Mutational variants of a nanobody designed against zebrafish twinfilin-2

Target, the ADF-H domain of Danio rerio twinfilin-2: LVLVVTEELREFLARARNGTGRLIQVLIRDEQLVLGAYREPRHSWDKDYDPVLLPLLDPLEPCYILYRLDSKNAQGYEWLFISWSPDQSPVRQKMLYAATRATVKKEFGGGHVKDEMFGTVEEDICLQGYLRHIT

Starting binder, a 119-residue nanobody (VHH): ELQLVESGGGLVQAGGSLTVSCAASGDISRALLMGWSRQAPGKERELVAEITRGGVINYADTVKGRFTISRDNAKNTLYLQMNSLKPEDTAMYYCAALTFEGEDFRYHWGQGTQVTVSG

The site on the target comprised a helical face (E8, E11, F12, R15 and A16, with L56 also helical), strand residues (L27, R29 and V34 to R39) and a loop (E40, R42 and H43). In the starting binder, CDR2 lay against the strands, CDR1 met target E8 and F12, and CDR3 reached from the helical face to target Y38 and E40. Numbering is sequential along each chain and follows no antibody scheme. All structures and effects described here are unverified predictions from a structural model.

The first variant, E50->W/T52->F/E103->W/F105->Y, was predicted to bind far worse than the starting design, which remained the incumbent (the best design so far, and the parent of each new variant). Binder E50 had formed a salt bridge with target R39, T52 had rested on target G36, E103 had grazed target R15, and F105 had covered target F12, R15, A16 and Y38. The variant could not be placed reliably, so its new contacts were unknown.

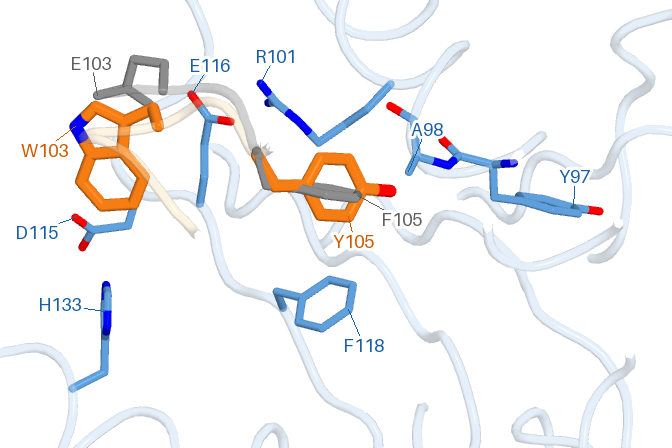
F105->Y and E103->W near target Y97, R101 and F118, with the old binder overlaid on the new pose, old side chains in gray, new ones in orange and target residues in blue. The close-ups each come from a single predicted structure, whose polar contacts are dashed; the text follows the consensus of the predictions, so the two can differ.

Incorporating E50->L alone was expected to reduce affinity sharply. Again no dependable binding pose emerged. Leucine cannot pair with target R39 as a carboxylate does, which suggested that the salt bridge helped to anchor the binder.

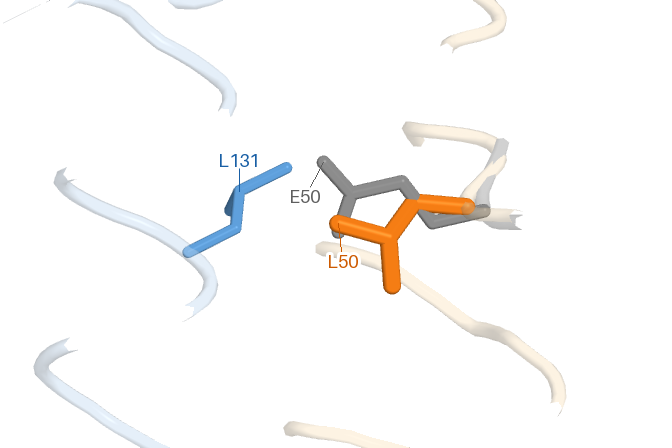
E50->L near target L131, with the old binder overlaid on the new pose.

The prediction for Y107->L was much weaker binding. The tyrosine had lain against target Y38 and E40, whereas leucine made no lasting contact, and binder R45 now approached the likewise positive target R42. Repulsion may have contributed, but these contacts did not establish the cause.

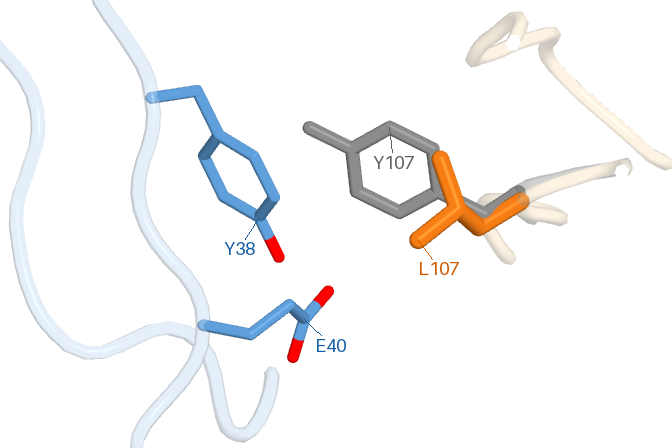
Y107->L with target Y38 and E40.

For modelled binding, E103->P/Y107->K was beneficial, and this variant became the incumbent. P103 only grazed target R15, as the glutamate had, while K107 gave up the tyrosine's packing and merely brushed target E40. The contacts did not explain the gain. Proline may have stiffened CDR3, but neither mutation was isolated.

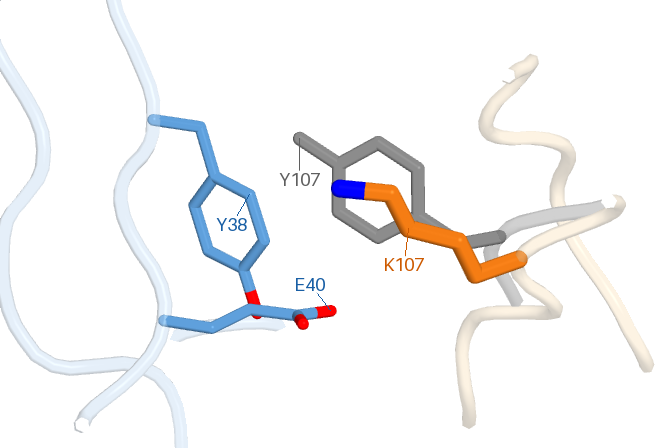
Y107->K with target Y38 and E40.

According to the prediction, F100->Q/F105->V bound worse than the incumbent. Q100 kept the phenylalanine's contacts with target E11, F12 and R15, and added hydrogen bonds to R15 and the backbone of target E8 and F12. The shorter V105 still met target F12, R15 and A16 but no longer reached Y38. Among other shifts, binder L33 left target L35 and Y38, and binder E44 traded its salt bridge with target R42 for a hydrogen bond to H43. The new polar contacts apparently did not repay these losses.

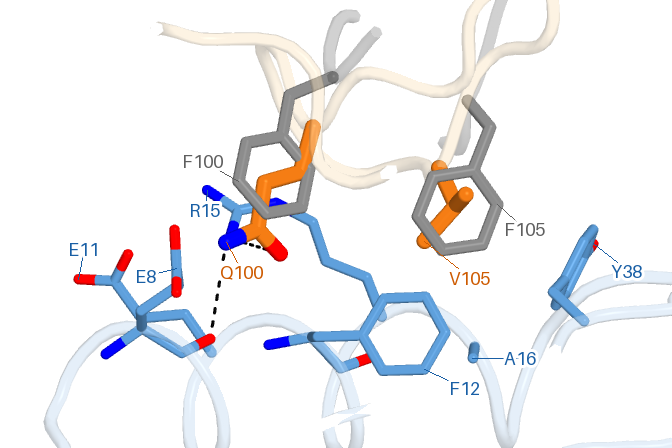
F100->Q/F105->V with target E8, E11, F12, R15, A16 and Y38.

Introducing D104->G was computed to raise affinity, and the mutation was carried forward. Both residues had only marginal contact with target R15, so the interface offered no explanation. Glycine may have eased the backbone conformation of this particular loop.

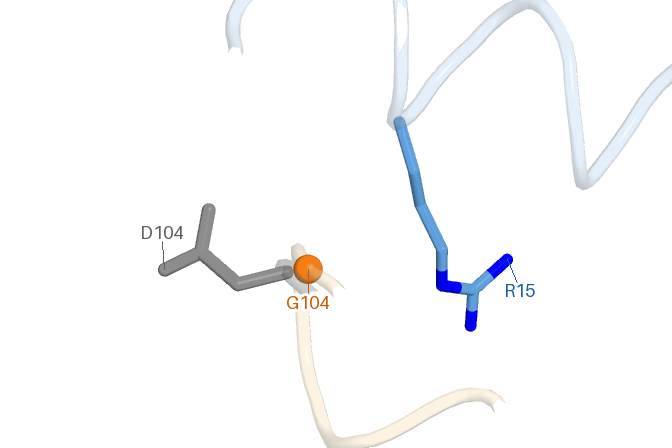
D104->G with target R15.

The expectation for E50->Q/R53->H/P103->Q/F105->V was greatly weakened binding. Two salt bridges gave way to hydrogen bonds: Q50 bonded to target R39 and the Y38 backbone, and H53 to target E8. Position 103 stayed peripheral, and V105 retained only target F12. Binder V56 and N58 lost contacts with target L27 and G36, respectively, although K107 gained a salt bridge with target E40. The result fitted a need for charge at position 50 and bulk at 105, without separating them.

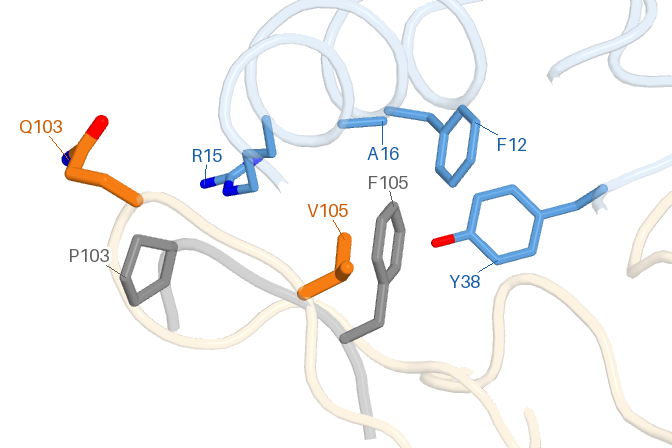
F105->V and P103->Q with target F12, R15, A16 and Y38.

For predicted binding, V56->N/N58->D/F100->M/F105->L was harmful. N56 replaced nonpolar contact with target L27 and G36 by hydrogen bonds to target R29 and the G36 backbone. D58 exchanged a hydrogen bond to that backbone for a salt bridge with target R39. M100 lost target F12, whereas L105 kept all the phenylalanine's partners. No single mutation could be blamed.

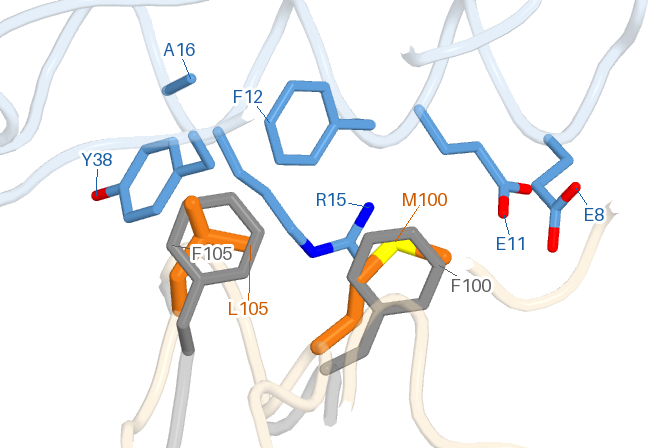
F105->L and F100->M with target E11, F12, R15, A16 and Y38.

In the model, F100->V bound about as well as the incumbent. Valine kept target R15 but lost E11 and F12, and binder L32 and E44 lost their respective contacts with target E8 and R42. The aromatic ring thus seemed to contribute less than its broad footprint implied.

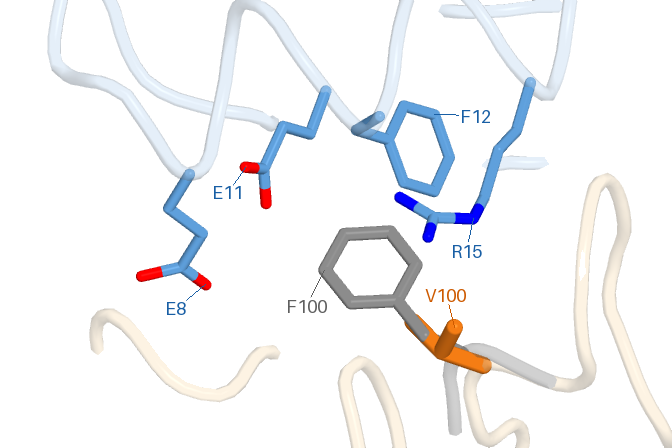
F100->V with target E8, E11, F12 and R15.

Incorporating N58->D/F100->M was predicted to reduce affinity. M100 preserved contact with target E11, F12 and R15. D58 again left the target G36 backbone for R39, and binder V56 lost target L27, while binder L47 gained contact with target R39. Since position 100 had tolerated valine, disturbance of CDR2 along the strands was the likelier cause, though N58->D was not tested alone.

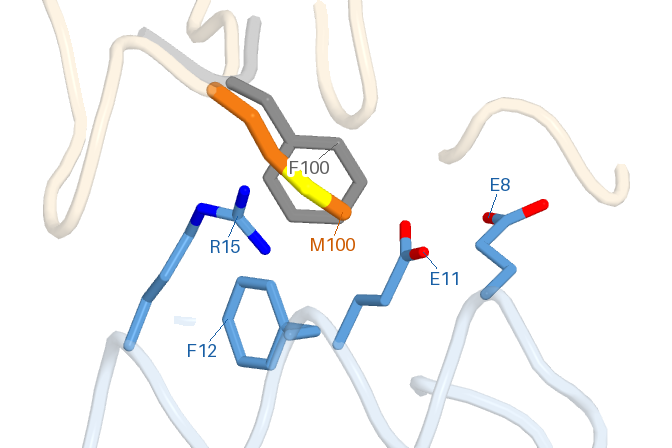
F100->M with target E8, E11, F12 and R15.

The prediction for L33->I/G54->A/E101->A/F105->L was slightly stronger binding, and it became the incumbent. A54 reached target V34, where glycine had made no stable contact. I33 retained target L35, position 101 stayed off the interface, and L105 covered target F12, R15, A16 and Y38 as phenylalanine had. The added methyl contact was a plausible but unproven source of the gain.

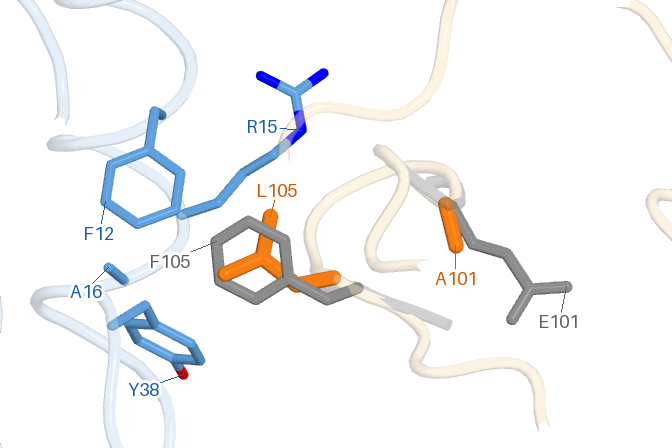
F105->L and E101->A with target F12, R15, A16 and Y38.

For computed binding, A101->E/G104->D was inconsequential, and the incumbent stood. Position 101 remained clear of the target, and 104 still only skimmed target R15. The earlier benefit of G104 may therefore have depended on the surrounding sequence.

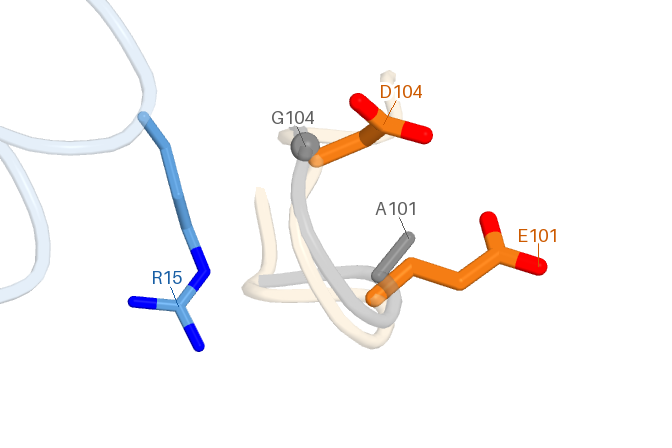
A101->E/G104->D with target R15.

The G102->D variant was predicted to bind much like the incumbent. A backbone hydrogen bond to target R15 became a salt bridge, and the backbone of binder A101 now bonded to that arginine. The added charge pair brought no evident benefit, perhaps because water competes well for such groups.

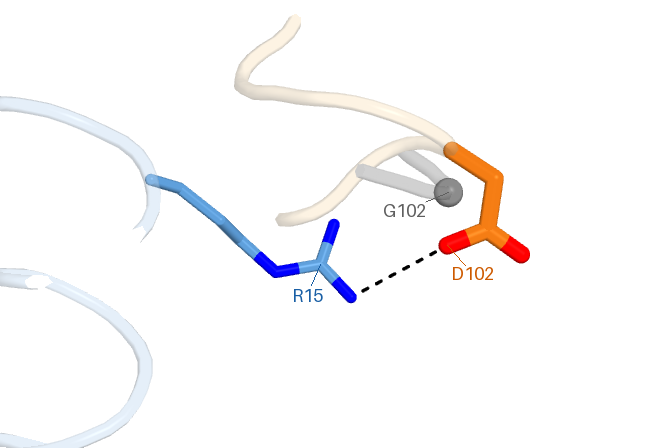
G102->D with target R15.

Introducing K107->L was not expected to alter affinity appreciably. Lysine had only brushed target E40, and leucine made no persistent contact. Leucine here had been very costly in the starting design, so that penalty appeared to depend on context.

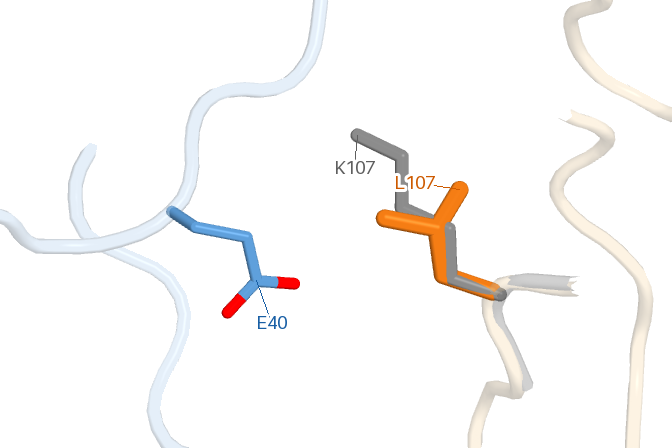
K107->L with target E40.

The model suggested that K107->Y left binding essentially unchanged. Tyrosine regained target Y38 and E40, binder T52 met target G36, and binder R53 lost its packing against target E8. With lysine, leucine and tyrosine comparable here, the earlier paired gain may have owed more to P103.

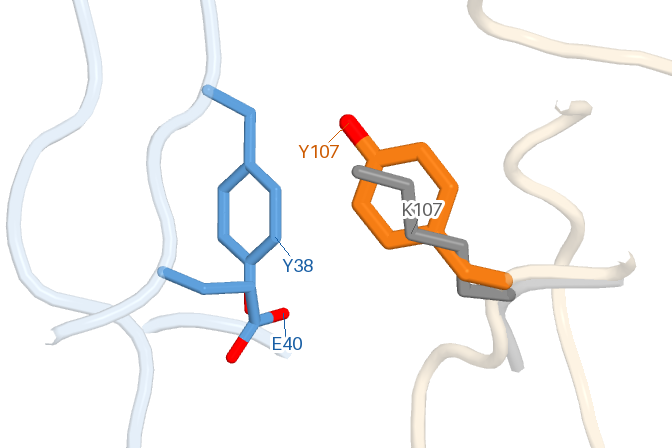
K107->Y with target Y38 and E40.

For predicted binding, A31->I/R106->K made little difference. Neither position engaged the target steadily before or after mutation, consistent with this tolerance.

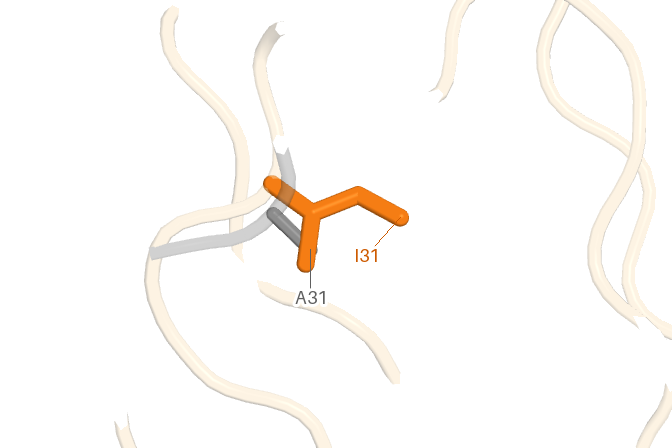
A31->I, with no target residue close enough to be drawn.

According to the prediction, R53->Y bound about the same as the incumbent. Tyrosine lost the salt bridge with target E8 but still lay against it, and added packing and a backbone hydrogen bond with target L35. Binder T52 also bonded to that backbone, while binder L32 left target E8. Gains and losses apparently balanced.

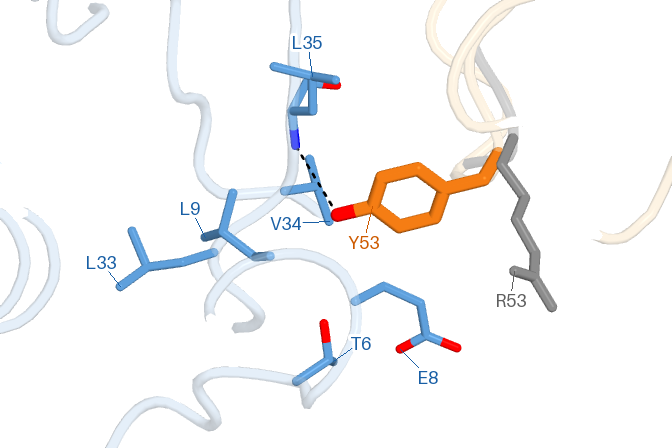
R53->Y with target E8, L9, V34 and L35.

The best design overall carried L33->I/G54->A/E101->A/E103->P/D104->G/F105->L/Y107->K. It was predicted to bind far better than the starting design, with a confidently modelled interface.

Final sequence: ELQLVESGGGLVQAGGSLTVSCAASGDISRALIMGWSRQAPGKERELVAEITRAGVINYADTVKGRFTISRDNAKNTLYLQMNSLKPEDTAMYYCAALTFAGPGLRKHWGQGTQVTVSG

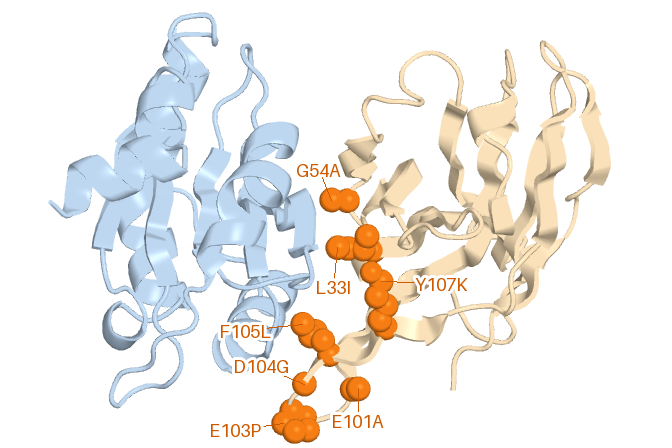
The final complex, with the target in pale blue, the binder in pale orange and side chains that differ from the start as orange spheres.

Along the target strands, the predictions favored an acidic side chain at binder position 50 to pair with target R39, the clearest requirement. Less directly, they favored N58 bonded to the target G36 backbone and nonpolar residues at binder 33, 54 and 56, facing target L35, V34 and L27, respectively. Binder position 105 appeared to need a hydrophobe large enough to span target F12, R15, A16 and Y38, as leucine and phenylalanine did. Binder L32, L98 and F100 surrounded that patch, and framework E44 and R45 held target R42.

The predictions also favored a CDR3 containing P103 and, less consistently, G104, although neither made much contact. Binder positions 53, 100 and 102 accepted alternatives, as did 107 in the later background. The changes to avoid were removal of the charge at binder 50 and, on the evidence of combined mutations only, aspartate at 58 and valine at 105. Extra hydrogen bonds or salt bridges did not by themselves signal better predicted binding.